Designing a nanobody against a SnoaL-like domain-containing protein

Our target was a SnoaL-like domain-containing protein from Pseudomonadota: MNAIVTPQTDATEQMTWSQAEALLAGYQKQWNTGDIDNYMQGFADDIVVEFADLPRIQGKTDLKAFILARLARQKGYQLKKTLRGVVGSTIICSWTASWTDSKTGKSMKGRGIEFIEIQKEKCVYWEATFNAWPEGEAPDSLFV

Our starting binder was this nanobody, numbered sequentially along its chain: EVQLVESGGGLVQAGGSLRLSCVASGITIGDDLLAWYRQPPGNERDWVATIFKDITFYADSVKGRFTVSRDNAKNTLYLQMNSLEPEDTATYYCWDLDDKIWGQGTLVTVSS

Predicted complex (target, then binder):
């Protein structure tokens, strides 16, 4: 798999900070209100997704199934995305989130960093790394 | 320790059926998010199906032909594979999202 980050090919393809902020706000709102059908409209049919150490997800249909399975587990999910940079049509953001784990009943916190590549107003590549932990418990990350 | 052990693979003719089993130990089946993945020869590992509680999801390529289920009394995840095609040839793995552990895999070969 080759994910292409196109920093800048011409002026008409360069995303402004304001455009990137608007996209992130939209993604955040659609996620936080459970508007998954509209959320999915933002992805290309042949999207490639690289989430942490999970196998690659190929295609919009498989991504939707993954997201729905995740939401069955992560109840009351609240997401806040923060824009960190824009390089050509690639958005760089961080996020924080909270949810209840429907298996354990624990209150959870999460944080992550993402690259979101946009072509023709659709996300074509989405890469993220992240951690999640129960609120109020000691961290278990190997780097801390 | 959590272990996942797949079985039930083998050689089958196109159009045939197989039932794969994944016996879990160290976890309580019915509460975990579990999935089946497959790795065709020479290719990347692909998602096949997911089950969480009573909710199931399927990849487009297997929808209508494969059924994922679980039996809590046996602590076992199943994959019923019907109308098998040569493209279903792969090593099949079960995956536990909670513990981030893979099984060892069971080979399914579908001959034309």
């Amino acid at each position: 798999m080759n994910a292409i980050v196109t920093p800048q090919t011409d002026a008409t393809e360069q995303m402004t900070w304001s455009q990137a902020e608007a996209l992130l706000a939209g993604y955040q709102k659609q996620w936080n209100t459970g508007d998954i059908d509209n959320y999915m409209q933002g992805f290309a049919d042949d999207i490639v997704v690289e989430f942490a150490d999970l196998p690659r997800i190929q295609g919009k249909t498989d991504l939707k199934a993954f997201i729905l399975a995740r939401l069955a587990r992560q109840k009351g999910y609240q997401l806040k995305k923060t824009l960190r940079g824009v390089v050509g049509s690639t958005i760089i953001c961080s996020w924080t989130a909270s949810w209840t784990d429907s298996k354990t009943g624990k209150s959870m916190k999460g944080r992550g960093i993402e690259f979101i590549e946009i072509q023709k107003e659709k996300c074509v590549y989405w890469e993220a790394t992240f951690n999640a932990w129960p609120e109020g418990e000691a961290p278990d990350s190997l780097f801390v | 320790e959590v272990q996942l052990v797949e079985s039930g693979g083998g050689l089958v003719q196109a159009g045939g059926s197989l039932r794969l089993s994944c016996v879990a130990s160290g976890i309580t089946i019915g509460d975990d998010l579990l999935a089946w993945y497959r790795q065709p020869p020479g290719n990347e590992r692909d998602w096949v199906a997911t089950i969480f509680k009573d909710i199931t999801f399927y990849a487009d390529s297997v929808k209508g032909r494969f059924t994922v289920s679980r039996d809590n009394a046996k602590n076992t995840l199943y994959l019923q594979m019907n109308s098998l095609e040569p493209e279903d040839t792969a090593t099949y793995y079960c995956w536990d999202l909670d513990d981030k552990i893979w099984g060892q895999g069971t080979l399914v070969t579908v001959s034309s």

Every structure and every effect on binding here came from computed models of the complex, and none was measured.

The first round made two replacements in CDR1, D31Y and L33H. All told, this variant was predicted to bind the target more weakly. The binder's D31 had grazed target K103, and its L33 had rested against A69 on a target helix. The variant could not be placed reliably, so its contacts were unknown, though losing an acid near a lysine may have hurt. The starting sequence remained the working design.

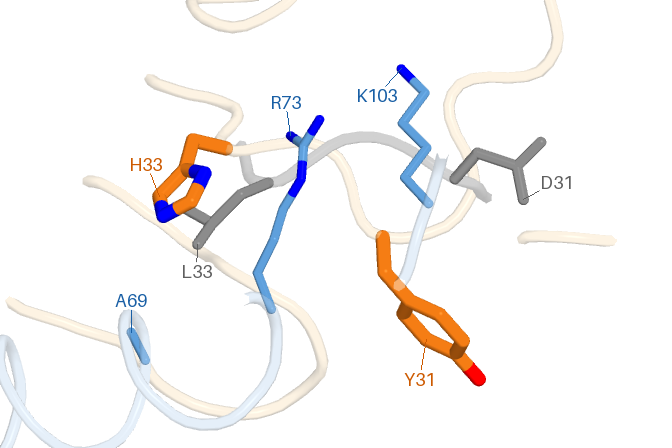
D31Y and L33H near target A69, R73 and K103, with old side chains in gray, new ones in orange and target residues in blue. Here and below, any dashes link polar atoms that lie close in one sampled model; the discussion ignores those that don't recur across predictions.

Round two brought D32N, L33V and K53D. Introduced into this binder, they were a large setback for predicted binding. Binder D32 had formed a salt bridge with target K103, L33 had touched target A69, and K53 had hydrogen-bonded to the backbone of target S102. No dependable model of the new complex emerged. A neutral asparagine cannot keep a salt bridge, but any of the three replacements could have contributed.

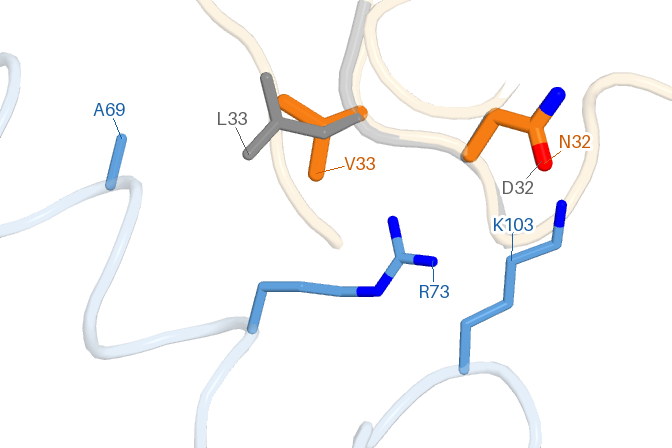
L33V and D32N, overlaid on the earlier pose, beside target A69, R73 and K103.

In round three, D31W and D32W made predicted binding weaker. Both aspartates had lain near target K103, with D32 supplying the salt bridge. Where the tryptophans would sit was uncertain, but two bulky, uncharged rings were plausibly poor substitutes for acids beside that loop lysine.

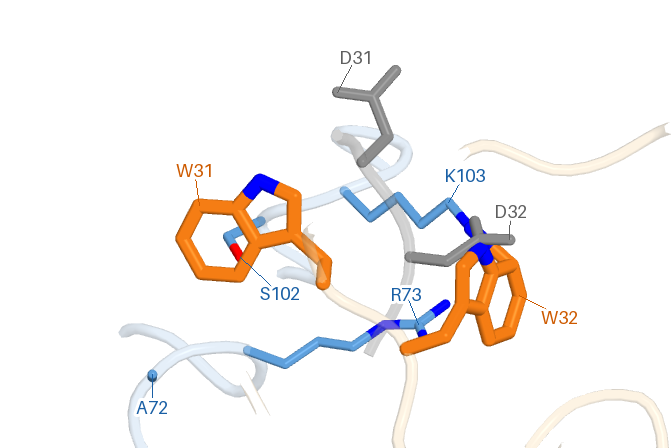
D31W and D32W with target A72, R73, S102 and K103.

Round four combined L33E, K53Q and L97F. Following these replacements, the binder was predicted to bind the target far more strongly. Where leucine had merely leaned on target A69, the binder's E33 formed salt bridges with target R70 and R73. In CDR3, L97 had lacked a steady partner, whereas F97 packed against target L54 and F66. In CDR2, Q53 gave up the backbone hydrogen bond and only brushed target S102 and K103. Elsewhere, binder E44 met target R56, binder T50 met target A69, and binder W47 traded target D62 for F66.

An acid facing arginines and a ring facing hydrophobic side chains both made chemical sense, although neither was tested alone. This became the working design.

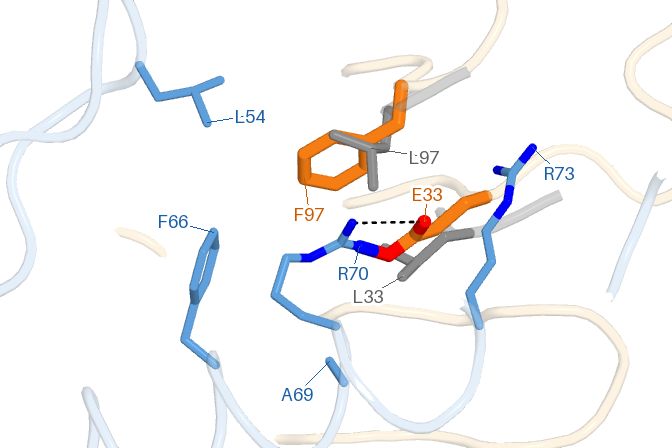
L33E and L97F among target L54, F66, A69, R70 and R73.

Round five tried F57L and F97K. All told, the variant was expected to bind far more weakly than the working design. In CDR2, F57 had covered L68, A69 and A72 of the target helix, while binder F97 had lain against target L54 and F66. The prediction settled on no clear arrangement. A charge aimed at that hydrophobic patch was one plausible cause.

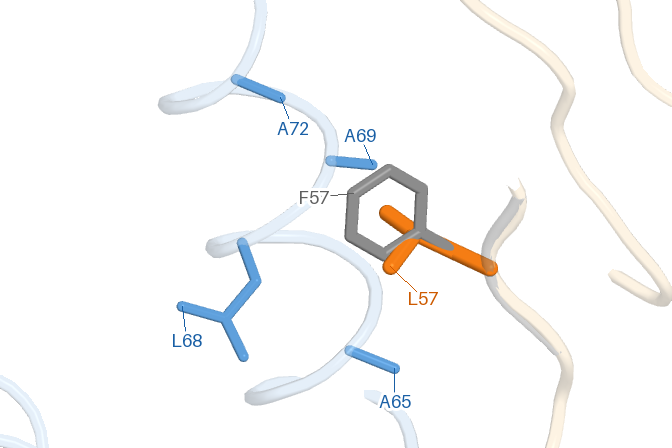
F57L, overlaid on the earlier pose, beside target A65, L68, A69 and A72.

Round six took F57L and F97K again and added F52L. Introduced together, they were a severe setback for modelled binding. The binder's F52, in CDR2, had contacted target A72, R73 and K103, so three aromatic rings now left the interface at once. The new contacts could not be trusted, and since the other two replacements had already fared badly, we learned little about F52L itself.

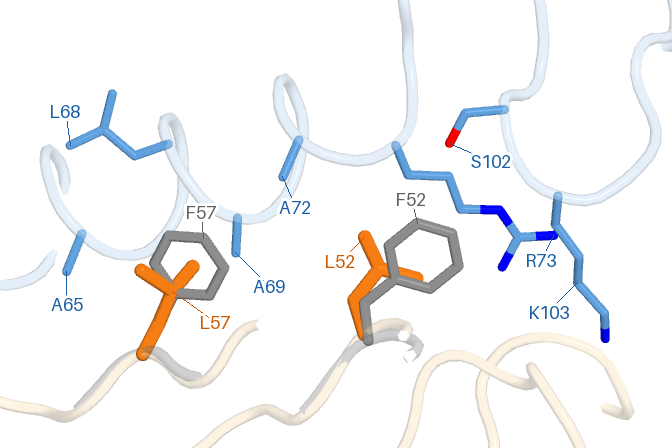
F52L and F57L, overlaid on the earlier pose, with target residues including L68, A69, A72, R73 and K103.

In round seven, F97R and D98L made predicted binding much weaker. These CDR3 neighbors had done different jobs, F97 facing the target's hydrophobic L54 and F66, and D98 pairing with its positively charged R73 and K103. The variant found no convincing position, perhaps because the chemistry was now reversed, with a charge offered to the greasy patch and a greasy side chain to the charges.

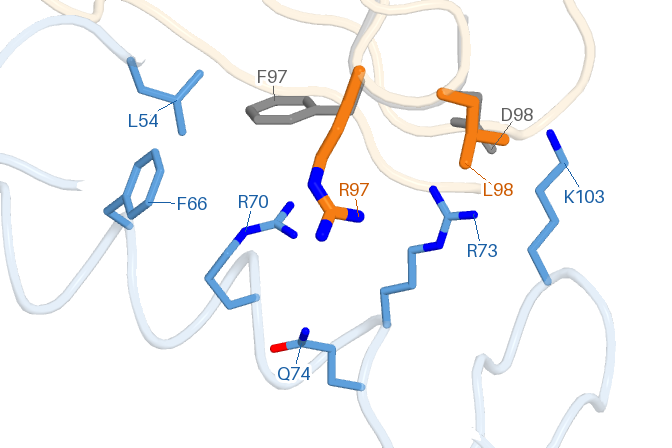
F97R and D98L, overlaid on the earlier pose, near target L54, F66, R73 and K103.

Round eight paired F57V with D98S. Following these replacements, the binder was expected to bind more weakly. Its V57 reached only target A65, where phenylalanine had spanned L68, A69 and A72. Its S98 kept a hydrogen bond to target R73 in place of the salt bridges to R73 and K103. The whole binder shifted, with its W47 gaining target T61 and D62 and its E33 losing the bridge to target R73. The smaller side chains seemed to do only part of the old work.

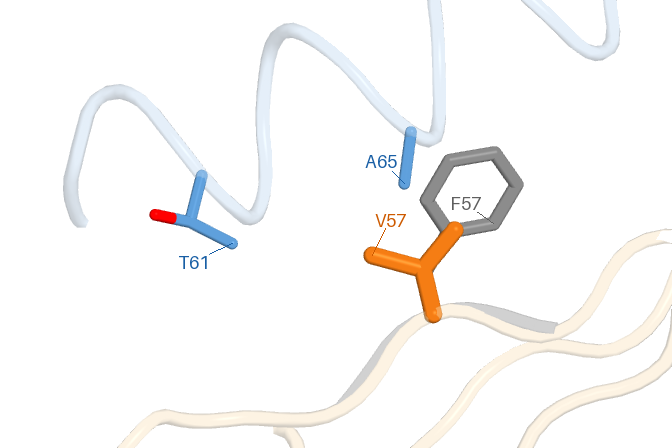
F57V beside target T61 and A65, with the old binder overlaid on the new pose.

Round nine made T28S in CDR1 and I55L in CDR2. All told, this variant was predicted to bind more strongly. Binder position 28 had no stable contact before or after, and position 55 only skimmed target A72 with either side chain, so the contacts did not explain the gain. Both replacements entered the working design.

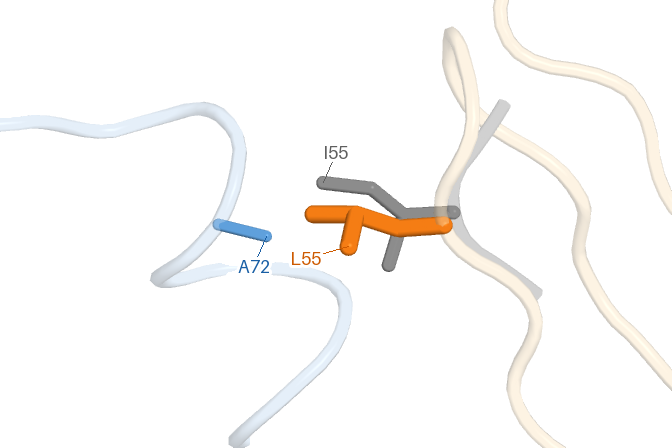
I55L next to target A72.

Round ten brought T50N, W95Y and D98F. Introduced into the working design, they were a major setback for computed binding. Binder T50 had sat against target A69, W95 had lightly touched target L54, and D98 had bridged to target R73 and K103. The model gave no reliable view of their successors. Losing the acid at 98 fitted the earlier results, though it again came with other changes.

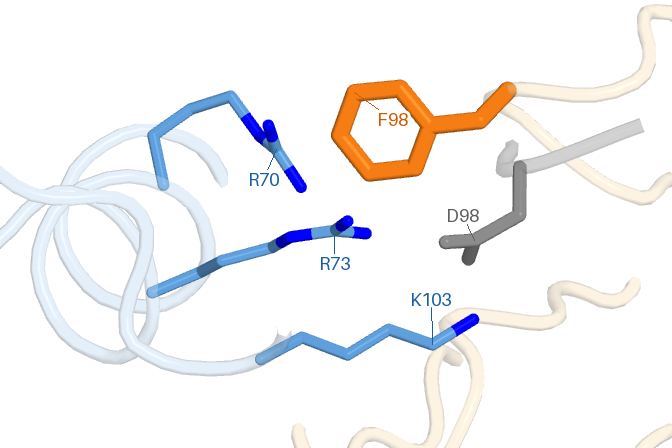
D98F, overlaid on the earlier pose, near target R70, R73 and K103.

In round eleven, F52Y and D98F made modelled binding far weaker. The binder's F98 could lie against target R73 but could not form the aspartate's salt bridges. Its Y52 touched only target A72, where F52 had also reached R73 and K103. The binder moved, its K100 gaining a salt bridge to target D53 while its E33 lost the one to target R73. This suggested that D98 had helped hold the binder in place.

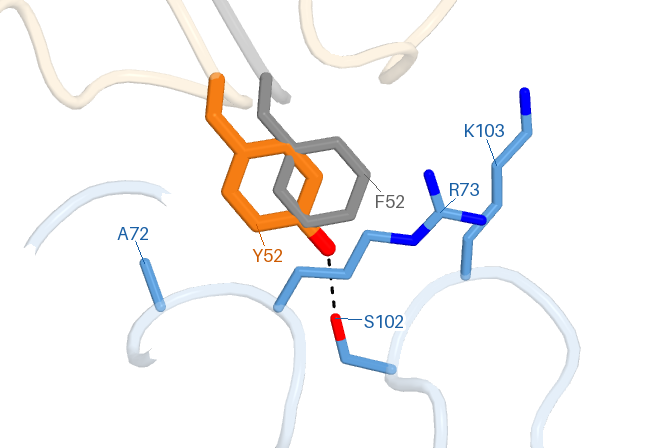
F52Y with target A72, R73, S102 and K103.

Round twelve put F52Y together with F57L. Following these replacements, the binder was predicted to bind more strongly. This time Y52 kept the ring's contacts with target A72, R73 and K103, and added hydrogen bonds to target S102 and the backbone of K103. Binder L57 retained target L68 and A69 and exchanged A72 for A65. Among other adjustments, binder W95 gained target P55 and binder K100 gained target D53, while binder E33 lost its bridge to target R73.

Tyrosine's hydroxyl plausibly suited the polar loop beside the helix. Both replacements had appeared in poorer variants, which now pointed suspicion at their companions there, especially F97K and D98F. The pair was carried forward.

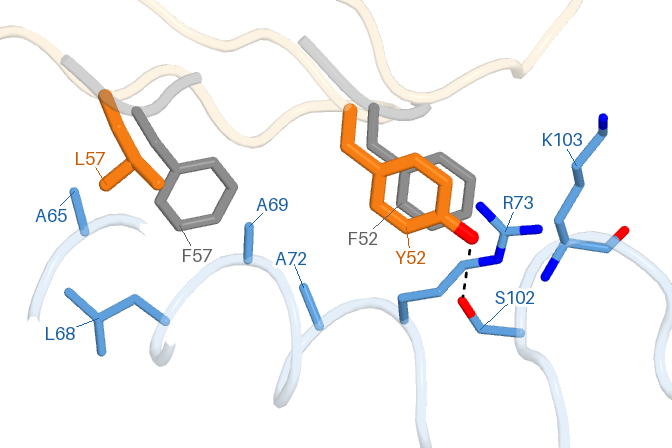
F52Y and F57L along target A65, L68, A69, A72, R73, S102 and K103.

Round thirteen tried D32S and L55I. All told, the variant was computed to bind much more weakly. Binder S32 offered target K103 a hydrogen bond instead of a salt bridge. Binder L55 had by now settled against target A69, whereas I55 hardly reached target L68 and A72. The binder's Y52 also lost its packing and hydrogen bond with target K103. Either the missing charge or the altered branching could have been responsible.

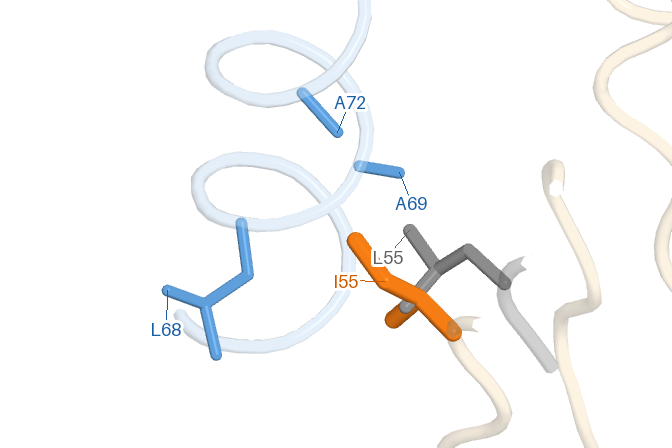
L55I beside target L68, A69 and A72.

Round fourteen brought Q53Y and L57F. Introduced into this binder, they were a large setback for predicted binding. Its Q53 had been at the fringe of target S102 and K103, and its L57 had fitted against target A65, L68 and A69. The variant's placement was unresolved. Phenylalanine at 57 had served in earlier working designs, so the trouble may have been Y53, or the ring's fit among changed CDR2 neighbors.

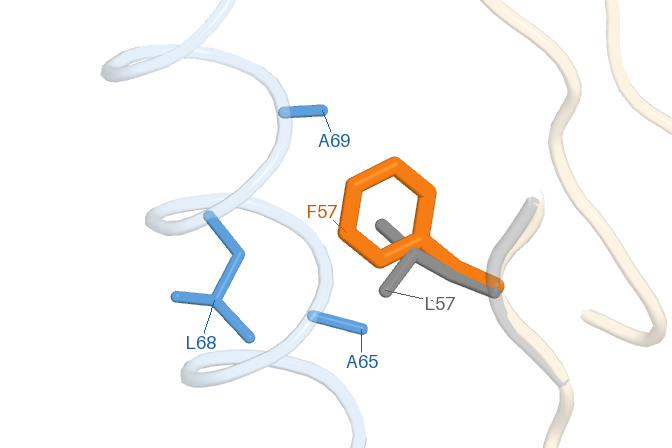
L57F, overlaid on the earlier pose, beside target A65, L68 and A69.

In round fifteen, S28T and L55I, which undid round nine, made predicted binding far weaker. Binder position 28 still had no steady partner. Binder I55 lost leucine's contact with target A69 and only grazed A72, although binder F97 gained packing against target F66. Together with rounds nine and thirteen, this suggested that leucine fitted better than isoleucine, which branches closer to the backbone, but that replacement was never isolated.

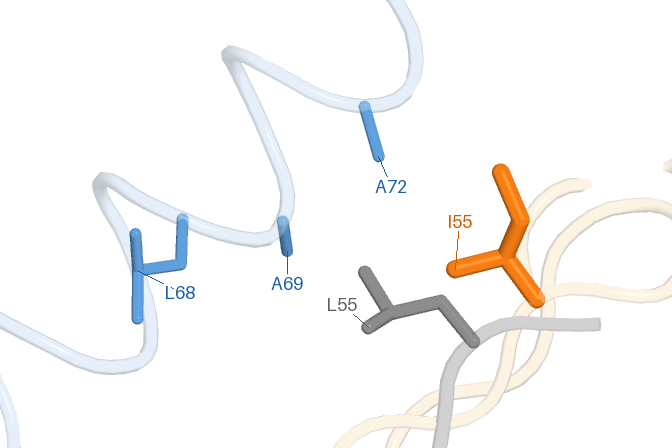
L55I with target L68, A69 and A72.

Round sixteen combined E33I and F97M. Following these replacements, the binder was expected to bind far more weakly. Its I33 rested on target A69, much as the original leucine had, and the salt bridge to target R70 was gone. Its M97 packed against target F66, whereas F97 in the working design only brushed target L54, P55 and F66. Binder Y52 also lost hold of target K103, and binder L57 of target A69. The lost charge pair was a likely contributor, though methionine could not be cleared.

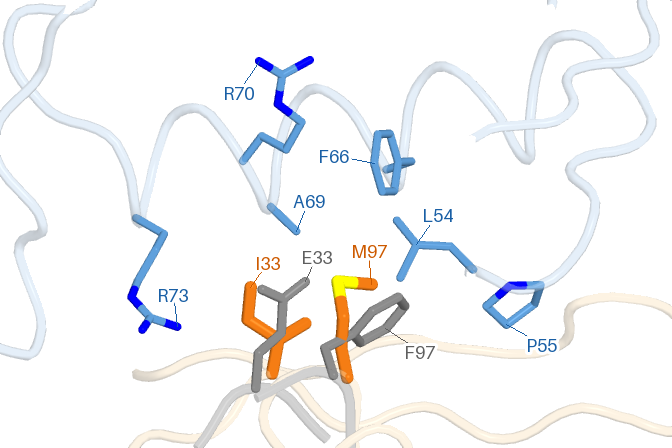
E33I and F97M among target L54, P55, F66, A69, R70 and R73.

The best design overall was therefore the one from round twelve, carrying T28S, L33E, F52Y, K53Q, I55L, F57L and L97F. Its interface was modelled with confidence, and it was predicted to bind far more strongly than the start: EVQLVESGGGLVQAGGSLRLSCVASGISIGDDELAWYRQPPGNERDWVATIYQDLTLYADSVKGRFTVSRDNAKNTLYLQMNSLEPEDTATYYCWDFDDKIWGQGTLVTVSS

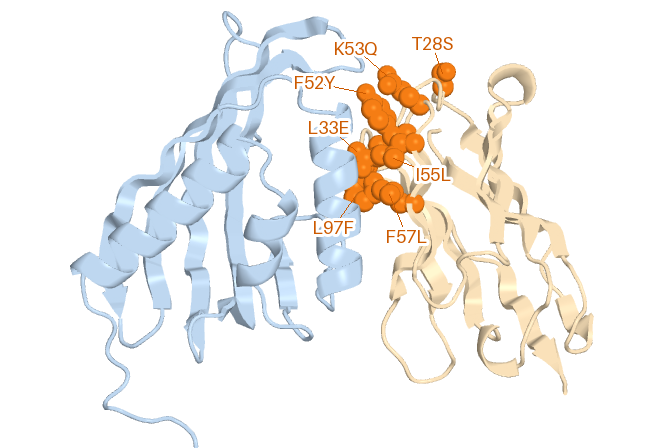
The final complex, with the target in pale blue, the binder in pale orange and side chains that differ from the start as orange spheres.

So what did this target want? Replacements always came in groups, so the lessons for single positions were inferences. Above all, the predictions favored acids facing the target's basic residues: binder D32 against target K103, E33 against target R70, and D98 against target R73 and K103. In CDR2 they favored leucines at 55 and 57 over the target helix's A65, L68 and A69, and a tyrosine at 52 that could both pack and hydrogen-bond to the nearby loop. Binder W47 covered target D62 and A65, while the binder's aromatic Y37, W95 and W102 gathered around target P55, with its F97 close by and its K100 paired with target D53.

The changes to avoid, by these predictions, were removing any of those three acids, putting a positive charge at binder position 97, and using the beta-branched isoleucine at 55 or valine at 57.